The target was the Co2+/Mg2+ efflux protein ApaG from a Planctomycetota bacterium.

Target sequence: MQERRPQTGHSDVVTEGIRVRVGAQYLPDQSDPDAGRFCFVYRVVISNEGDRWAQLCSRHWIIRDADNEVEEVHGAGVVGFQPALNPGESFDYVSGCPLRTSWGTMEGWFEMVREDGSRFRARIGRFFLAPTTAPISSVQP

Starting antibody Fv, numbered sequentially along each chain: VH: EVQLLESGGGLVQPGGSLRLSCAASGLIFSYHDFTWVRQAPGKGLEWVSGIRINASFVYYADSVKGRFTISRDNSKNTLYLQMNSLRAEDTAVYYCAKGNFGNFFFDYWGQGTLVTVSS VL: DIQMTQSPSSLSASVGDRVTITCRSSQGIYLLLAWYQQKPEKAPQSLIYAASNLQSGVPSRFSGSGSGTDFTLTISNLQPEDFATYYCQQALIWFATFGGGTKVEIK

The predicted pose of the binder on its target:
């Protein structure tokens, strides 16, 4: 294992065969620090590395800023999709996250369903929203 | 079944104030982001202001910053826009809109309320 | 800021025609583009989200395509109810930016 872990600010977590990779990137041209506007985008890659079908039903985000103010977001699907993944399939998307501080974190889960109707939460590991995180183009299947 | 209904528009003199309301029904209000979009007569759509589920996260277009205040009252299922120091260029139909799936896509819009700023 | 350039600003077409409207962003916005339809004296209505997904209740003659900076709305077999103004919108950041609109008029 690494002796000194490079801090990419990304997350990569597997839950019951579903791998969730996420990272964020700062958009300086779309931000206004003097107005407390810090604009980030994040890319999510959801991969089915297991041996059974699963479908994403809903999302739950926990967003923390540098002042430890917290926002929780939940809703159906992701960007209008409820992706259904056979083994070996993946789905990716990009979305925005505004912050009032120059950095923060996101984490949460996706509510997943199996063909038999059973449910589980695919964990979204904590990742950083900061100007020094790696570009979202490096978040790959 | 989702309905958004704006009110509070009217005729006001330059420098005056108005408070717009947007009453929402057919949804769980506290789960959604909301926004105000305006349209001047004969012109296109202009984003004005947005508010997140956490009501302390508010955003304004540069053209209205310092003059307009967006707020929400989750117990009344109502979004507000307090408009102060109104100018002639603020004359528009003001729409409220709901984010689509917690993103910046606006899936439901109200019918709009007209604000006219004129001497 | 992300500028959205829409073309044409207007077009004339007949019922049954196929029309194409384009939208270009000043920077990459991935798939985060929406299309709205606005009929005279009415509020805008969501038509397409995430570049290509039809909103519930939108007829299949509407389609959207594109990614990155270049996006297209296509209306196949134009119907009388499709004469309206169409707006694109970037949804990458909370400062939504709309295109200037495309008015589709009956010839």
């Amino acid at each position: 294992m690494q002796e000194r872990r490079p801090q990419t600010g990304h997350s990569d977590v597997v839950t019951e065969g579903i791998r969730v990779r996420v990272g964020a990137q700062y958009l300086p041209d779309q931000s206004d620090p003097d107005a407390g506007r810090f604009c980030f985008v994040y890319r999510v890659v959801i991969s089915n590395e297991g041996d059974r079908w699963a479908q994403l039903c809903s999302r739950h985000w926990i967003i923390r800023d540098a002042d430890n103010e917290v926002e929780e977001v939940h809703g159906a699907g992701v960007v209008g999709f409820q992706p259904a993944l056979n083994p070996g399939e993946s789905f990716d998307y990009v979305s925005g996250c505004p912050l009032r501080t120059s950095w923060g974190t996101m984490e949460g889960w996706f509510e997943m369903v199996r063909e038999d109707g059973s449910r589980f939460r695919a964990r979204i590991g904590r990742f950083f929203l900061a100007p020094t995180t790696a570009p979202i183009s490096s978040v790959q299947p | 079944e989702v309905q958004l209904l704006e009110s509070g528009g009217g005729l006001v003199q330059p420098g005056g104030s108005l408070r717009l309301s947007c009453a929402a029904s057919g949804l769980i209000f506290s789960y959604h982001d909301f926004t105000w979009v305006r349209q001047a007569p004969g012109k296109g759509l202009e984003w004005v202001s947005g508010i997140r589920i956490n009501a302390s996260f508010v955003y304004y277009a540069d053209s209205v910053k310092g003059r307009f205040t967006i707020s929400r009252d989750n117990s009344k299922n109502t979004l507000y826009l307090q408009m102060n120091s109104l100018r002639a260029e603020d004359t528009a139909v003001y729409y409220c809109a709901k984010g689509n799936f917690g993103n910046f896509f606006f899936d439901y819009w109200g019918q709009g309320t007209l604000v006219t700023v004129s001497s | 800021d992300i500028q959205m350039t829409q073309s044409p600003s207007s077009l004339s077409a007949s019922v049954g025609d196929r029309v194409t409207i384009t939208c270009r962003s000043s920077q990459g916005i991935y798939l985060l583009l929406a299309w709205y339809q606005q009929k005279p004296e009415k509020a805008p209505q969501s038509l397409i989200y995430a570049a290509s997904n039809l909103q519930s209740g939108v007829p299949s003659r509407f389609s959207g395509s594109g990614s990155g900076t270049d996006f297209t709305l296509t209306i196949s077999n134009l119907q009388p109810e499709d004469f309206a103004t169409y707006y694109c919108q970037q949804a990458l950041i909370w400062f939504a930016t709309f295109g200037g609109g495309t008015k589709v008029e009956i010839k």

All structures and binding outcomes were computed predictions, and none was measured.

## Trial 1: Three loops across both chains

The mutations heavy-chain Y31->L/light-chain Y30->M/light-chain N53->V greatly worsened predicted affinity relative to the starting design, which served as the reference. The original residues had rested, respectively, against target H74, target V94 and I136, and target F81. The mutant could not be placed reliably on the target, so its contacts offered no explanation, and no single mutation could be blamed.

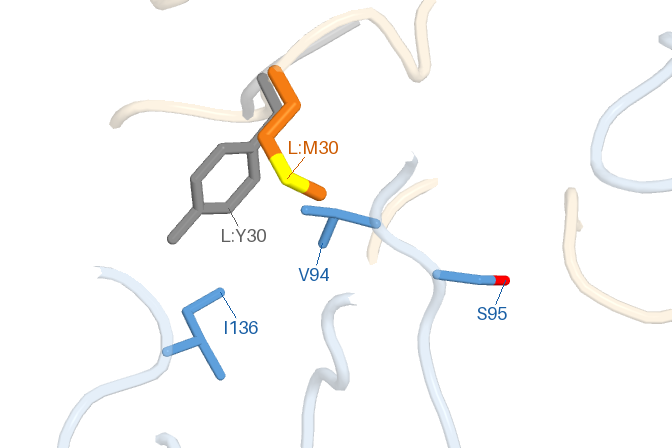
Light-chain Y30->M, overlaid on the reference pose, with the old side chain gray, the new one orange, and target V94, S95 and I136 blue. Throughout, dashed lines are the polar contacts of just the one model drawn; the description keeps to bonds found in a majority of the models.

## Trial 2: Glutamate in CDR-H1

The heavy-chain Y31->E mutant was expected to bind about as well as the reference, and it was not kept. The tyrosine had lain against target H74, whereas glutamate found no lasting partner. Heavy-chain F104 also lost its packing on target G96. Neither contact appeared essential in this background.

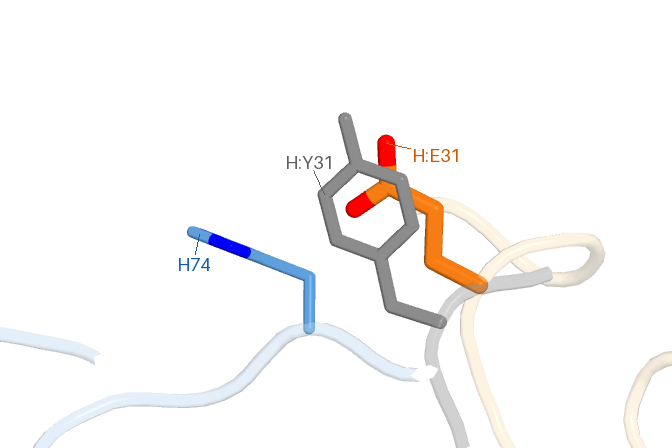
Heavy-chain Y31->E, shown with target H74.

## Trial 3: Three smaller side chains

When heavy-chain Y31->D/light-chain L32->A/light-chain W94->F was introduced, predicted binding held roughly steady, and the reference was unchanged. The aspartate only grazed target H74, and the alanine gave up leucine's contact with target V79. Phenylalanine still covered target P98 as tryptophan had, suggesting that a smaller aromatic ring could serve against this proline.

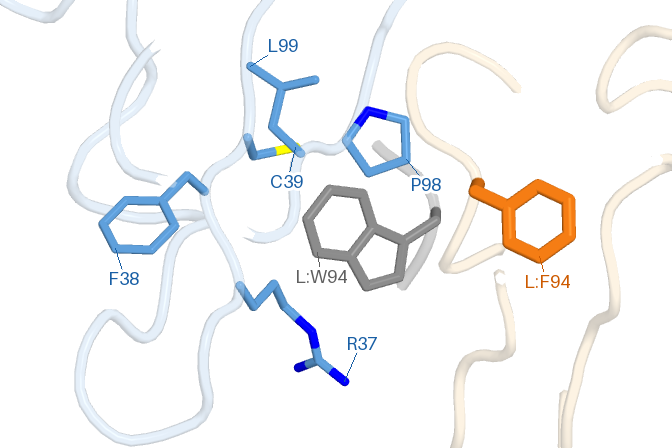
Light-chain W94->F, shown with target R37, F38, C39, P98 and L99.

## Trial 4: A larger ring in CDR-L3

For light-chain F95->W, predicted binding was sharply up, and the mutant became the reference. Phenylalanine had packed only against target R37, but tryptophan also reached target C39 and P98. Its broader ring probably covered nonpolar surface that the smaller one had left open.

Elsewhere, heavy-chain F57 gained packing on target E69, heavy-chain Y59 on target R100, and light-chain Q27 on target Q30, while light-chain N53 parted from target F81.

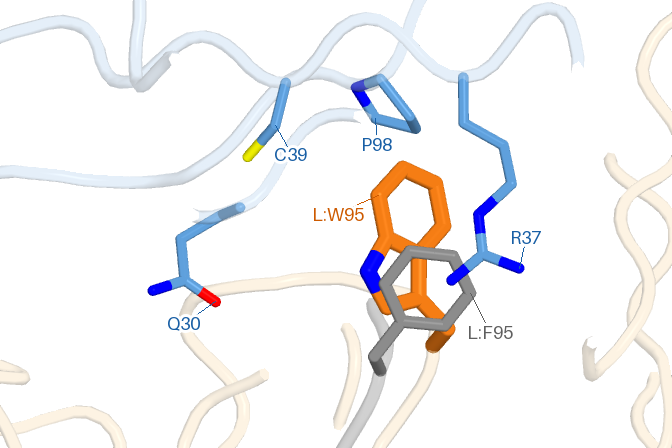
Light-chain F95->W, shown with target Q30, R37, C39 and P98.

## Trial 5: Aspartate in CDR-H1

Examined alone, heavy-chain Y31->D was predicted to reduce binding. The tyrosine now only brushed target H74, and aspartate made no persistent contact. Heavy-chain Y59 also lost its recently acquired packing on target R100. That indirect loss may have mattered, since the local contacts hardly explained why a mutation tolerated within trial 3 was costly here.

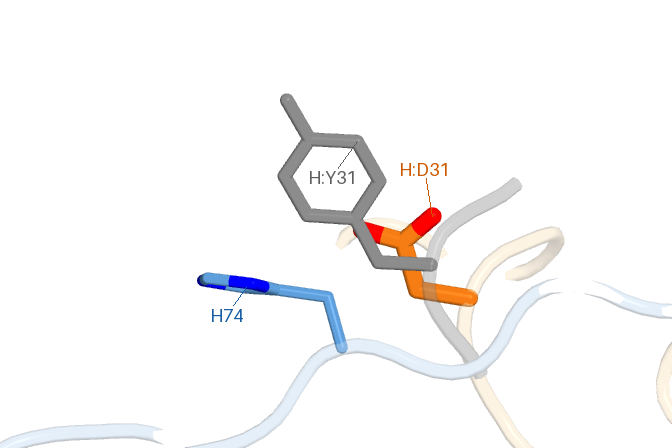
Heavy-chain Y31->D, shown with target H74.

## Trial 6: An acid in CDR-L3

When light-chain W95->E was introduced into the reference, modelled binding was greatly weakened. Glutamate formed a salt bridge with target R37 but surrendered the ring's packing across target R37, C39 and P98. Heavy-chain R52 also lost its packing on target E71, and heavy-chain I53 and N54 lost hydrogen bonds to target E71 and V70, respectively. A charge pair was apparently a poor substitute for broad aromatic contact.

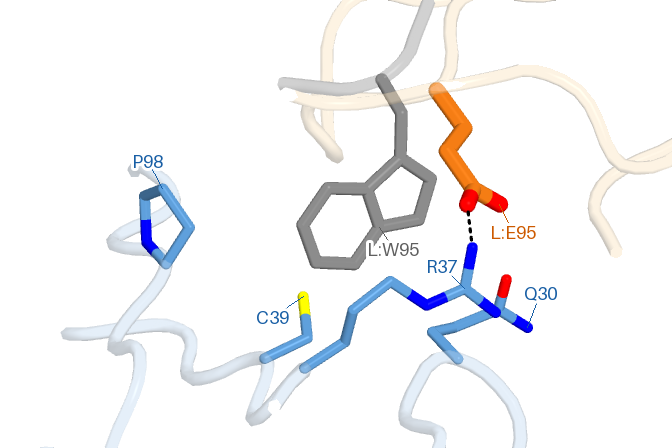
Light-chain W95->E, shown with target Q30, R37, C39 and P98.

## Trial 7: Charges in CDR-H2 and CDR-L3

With heavy-chain R52->N/heavy-chain S56->R/light-chain W95->D, predicted affinity worsened severely. Asparagine offered target E71 a hydrogen bond in place of arginine's salt bridge and packing. Heavy-chain position 56, formerly just within reach of target E69, made a backbone hydrogen bond to target R100. The aspartate kept none of tryptophan's contacts.

The binder shifted, bringing heavy-chain F57 onto target P98 and L99 and breaking contacts of heavy-chain I53 and N54. Removing the tryptophan plausibly contributed, given trial 6, but the effects could not be separated.

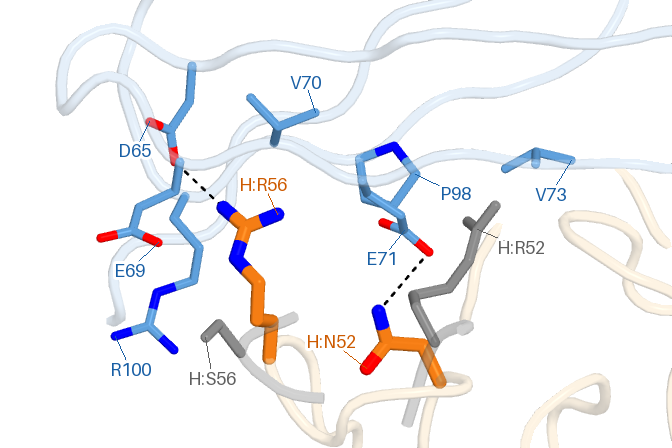
Heavy-chain R52->N/S56->R, shown with target D65, E69, V70, E71, V73, P98 and R100.

## Trial 8: Polar residues in CDR-H2 and CDR-L1

The heavy-chain F57->S/light-chain Y30->H/light-chain L31->R mutant was expected to bind far less tightly than the reference. Phenylalanine had lain against target E69 and E71, tyrosine against target V94, and leucine against target F81. No dependable arrangement emerged for the mutant. Making these packing residues more polar together may have been responsible, but there were no new contacts to confirm it.

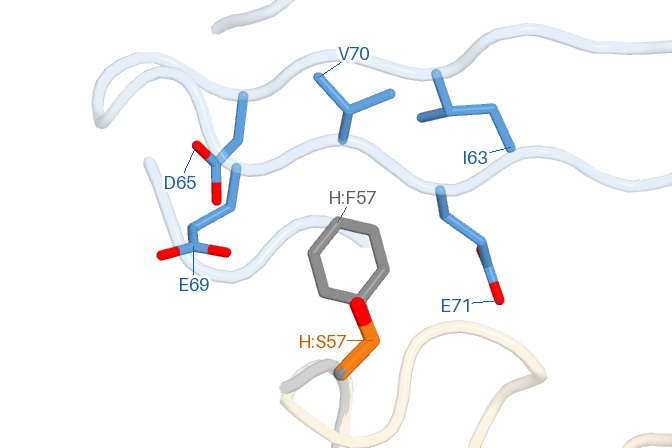
Heavy-chain F57->S, overlaid on the reference pose, with target I63, D65, E69, V70 and E71.

## Trial 9: Lysine in CDR-L3

When light-chain I93->K was introduced, computed binding declined steeply. Isoleucine had packed against target C39, and with lysine the binder's position became uncertain. A likely reason was that a long, charged side chain suited this largely nonpolar contact poorly.

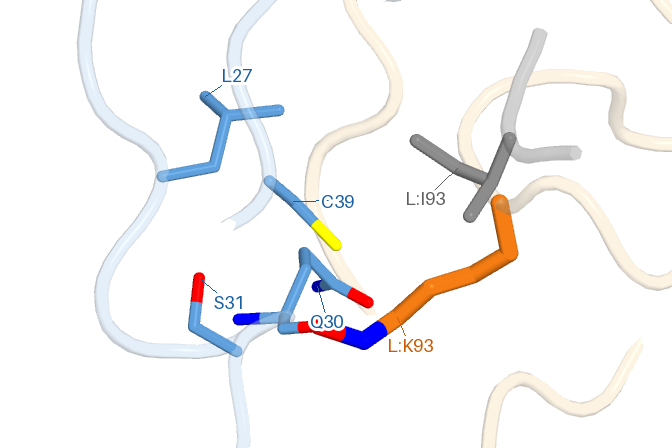
Light-chain I93->K, shown with target L27, Q30, S31 and C39.

## Trial 10: Valine in CDR-L3

For light-chain I93->V, predicted binding was down. Valine, shorter by one carbon, still touched target C39, but light-chain L32 lost its packing on target V79. Together with the larger penalty for lysine, this suggested that the position needed a hydrophobic side chain and that isoleucine's extra bulk helped seat the light chain.

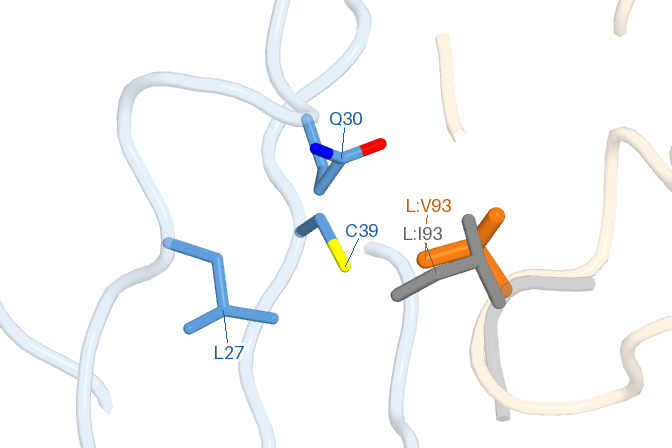
Light-chain I93->V, shown with target L27, Q30 and C39.

## Trial 11: Lysine in CDR-H3

Heavy-chain G102->K was predicted to reduce binding greatly. Glycine had made only glancing contact with target R59, and the mutant yielded no trustworthy model of the complex. Placing a positive charge beside that arginine may have caused repulsion, although this remained an inference from the reference structure.

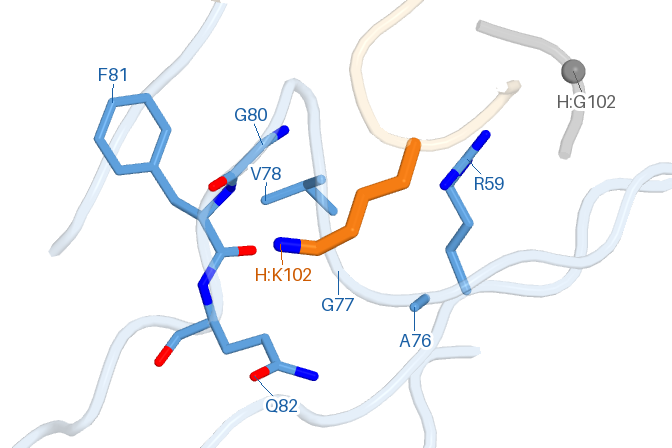
Heavy-chain G102->K, overlaid on the reference pose, with target R59, A76, G77, V78, G80, F81 and Q82.

## Trial 12: Consecutive residues in CDR-L1

When light-chain Y30->L/L31->F/L32->S was introduced, predicted binding was much weakened. The original side chains had met target V94, F81 and V79, respectively, all of them hydrophobic. The mutant had no well-defined placement. Reshaping this stretch and adding a polar serine may have spoiled the fit, but the responsible mutation was not identified.

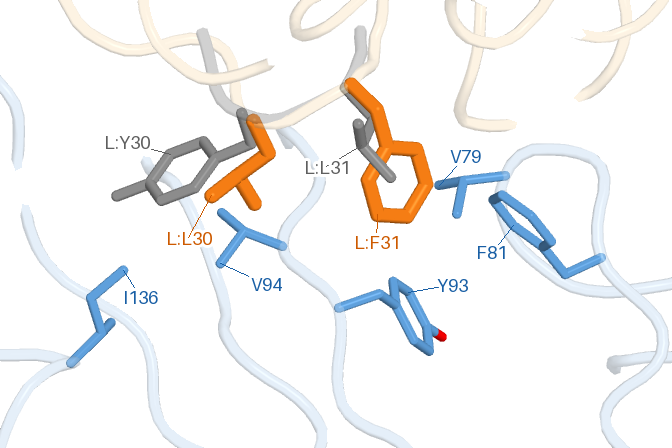
Light-chain Y30->L/L31->F, overlaid on the reference pose, with target V79, F81, Y93, V94 and I136.

## Trial 13: Serine in CDR-L3

With light-chain L92->S, computed affinity worsened sharply. Leucine had sat against target V41, whereas serine merely skimmed target Q30. The binder moved, so that light-chain Y30 and L32 took over target V41, the tyrosine also reaching target I136. Meanwhile, heavy-chain R52, I53 and N54 lost contacts around target V70 and E71. The leucine therefore seemed to help hold both chains in register.

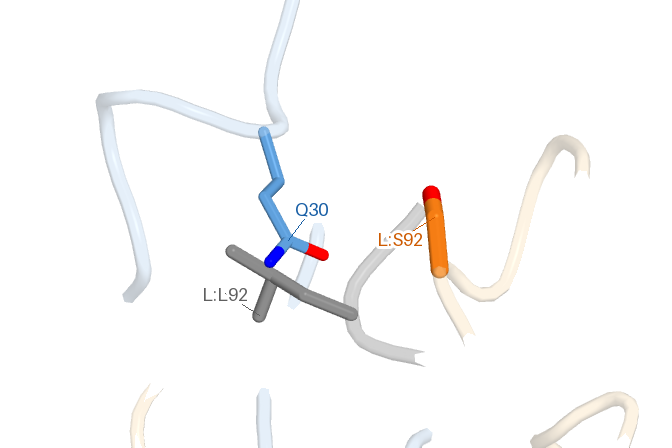
Light-chain L92->S, with the reference binder overlaid on the new pose, shown with target Q30.

## Trial 14: CDR-H2 and CDR-L1 together

The heavy-chain R52->T/light-chain Y30->F/light-chain L32->I mutant was expected to bind much more weakly than the reference. Threonine lost arginine's salt bridge and packing with target E71. Phenylalanine kept target V94 and added target V41 and I136, while isoleucine met target V94 instead of V79.

In the altered pose, heavy-chain S56 hydrogen-bonded to target E71 and heavy-chain F57 reached target P98 and L99, but heavy-chain I53 and N54 lost contacts. The resemblance to trial 7 suggested an anchoring role for heavy-chain R52, although it was never mutated alone.

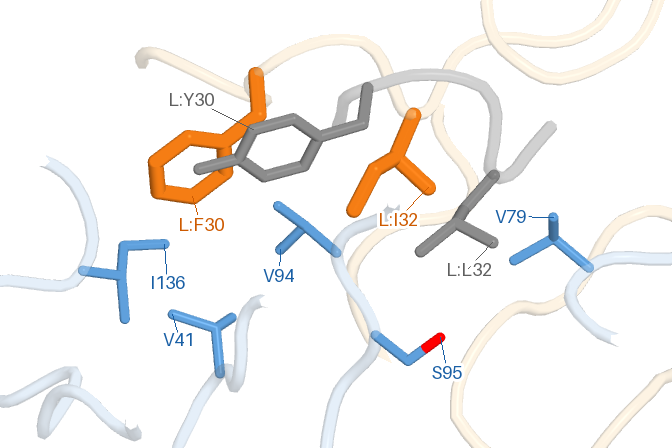
Light-chain Y30->F/L32->I, shown with target V41, V79, V94, S95 and I136.

## Trial 15: An amide and two acids in the heavy chain

When heavy-chain F57->N/N100->D/G102->E was introduced, predicted binding improved, and this mutant became the reference. Where glycine had scarcely reached target R59, glutamate formed a salt bridge with it. The glutamate also hydrogen-bonded to target Y42, W61 and Y93, packed against all these residues and target V78, and made a backbone-to-backbone hydrogen bond with target V79. An arginine flanked by hydrogen-bond donors offered a natural site for a carboxylate, consistent with the penalty for lysine in trial 11.

Asparagine exchanged phenylalanine's packing on target E69 and E71 for a hydrogen bond to target E71 and packing on target R100. Aspartate, like its predecessor, only grazed target R59. Heavy-chain F101 gained packing on target Y42, C97 and M106, while heavy-chain I53 lost its hydrogen bond to target E71 and light-chain Q27 its packing on target Q30. Although the glutamate's contacts were extensive, no variant isolated its share of the gain.

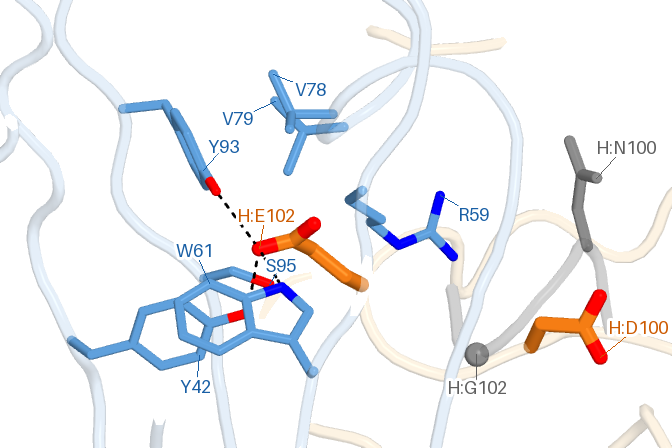
Heavy-chain N100->D/G102->E, with the previous reference overlaid on the new pose, shown with target Y42, R59, W61, V78, V79, Y93 and S95.

## Trial 16: Aspartate in CDR-L2

For light-chain A50->D, predicted binding was down. Aspartate packed against target F81 as alanine had, but light-chain L31 lost that ring, and heavy-chain E102 lost its packing on target V78 and its backbone bond to target V79. New packing by light-chain N53 on target F81, and by light-chain I2 and Q27 on target Q30, did not compensate. A charge beside the hydrophobic ring probably disturbed the neighboring loops.

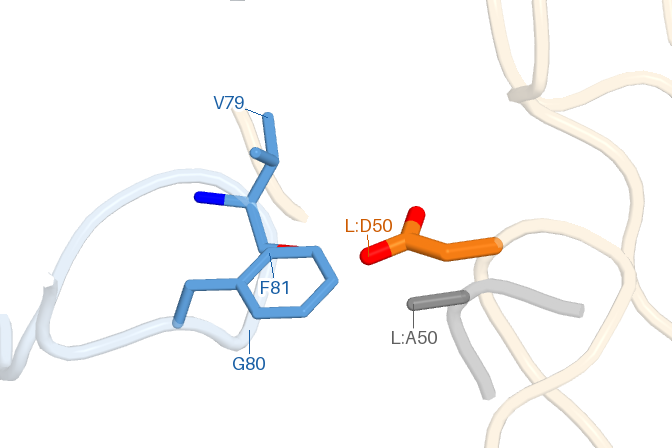
Light-chain A50->D, shown with target V79, G80 and F81.

## What the predictions favored

The best design came from trial 15 and was predicted to bind far better than the start, with a confidently modelled interface. It carried light-chain F95->W and heavy-chain F57->N/N100->D/G102->E.

Final sequence: VH: EVQLLESGGGLVQPGGSLRLSCAASGLIFSYHDFTWVRQAPGKGLEWVSGIRINASNVYYADSVKGRFTISRDNSKNTLYLQMNSLRAEDTAVYYCAKGDFENFFFDYWGQGTLVTVSS VL: DIQMTQSPSSLSASVGDRVTITCRSSQGIYLLLAWYQQKPEKAPQSLIYAASNLQSGVPSRFSGSGSGTDFTLTISNLQPEDFATYYCQQALIWWATFGGGTKVEIK

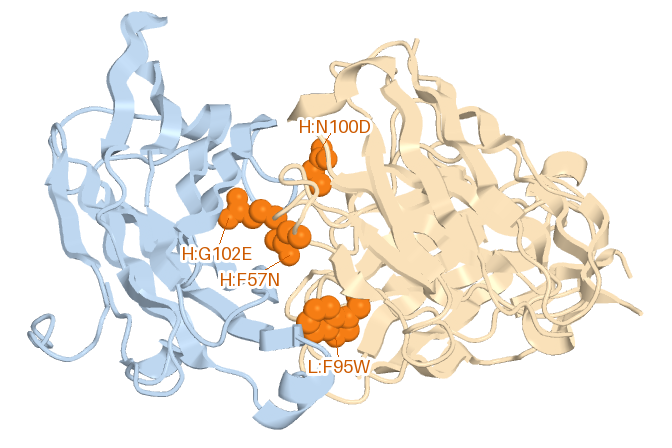
The whole final complex, with the target pale blue, the binder pale orange, and side chains that differ from the start as orange spheres.

In the light chain, the predictions favored a hydrophobic CDR-L3: leucine at 92 against target V41, isoleucine at 93 against target C39, an aromatic ring at 94 against target P98 and, most clearly, tryptophan at 95 across target R37, C39 and P98. Light-chain Y30, L31, L32 and A50 supplied uncharged cover for target V94, F81 and V79.

In the heavy chain, they favored a combination that placed glutamate at 102 among target R59, Y42, W61 and Y93, with phenylalanine at 101 on the adjoining hydrophobic surface. Heavy-chain R52 and N57 provided charged and polar partners for target E71.

The predictions argued against lysine at heavy-chain 102 or light-chain 93, acids at light-chain 50 or 95, and smaller residues at light-chain 92 or 93. Aspartate at heavy-chain 31 was unfavorable once light-chain W95 was present. Replacing heavy-chain R52 or light-chain Y30 also called for caution, although that evidence came only from combined mutations.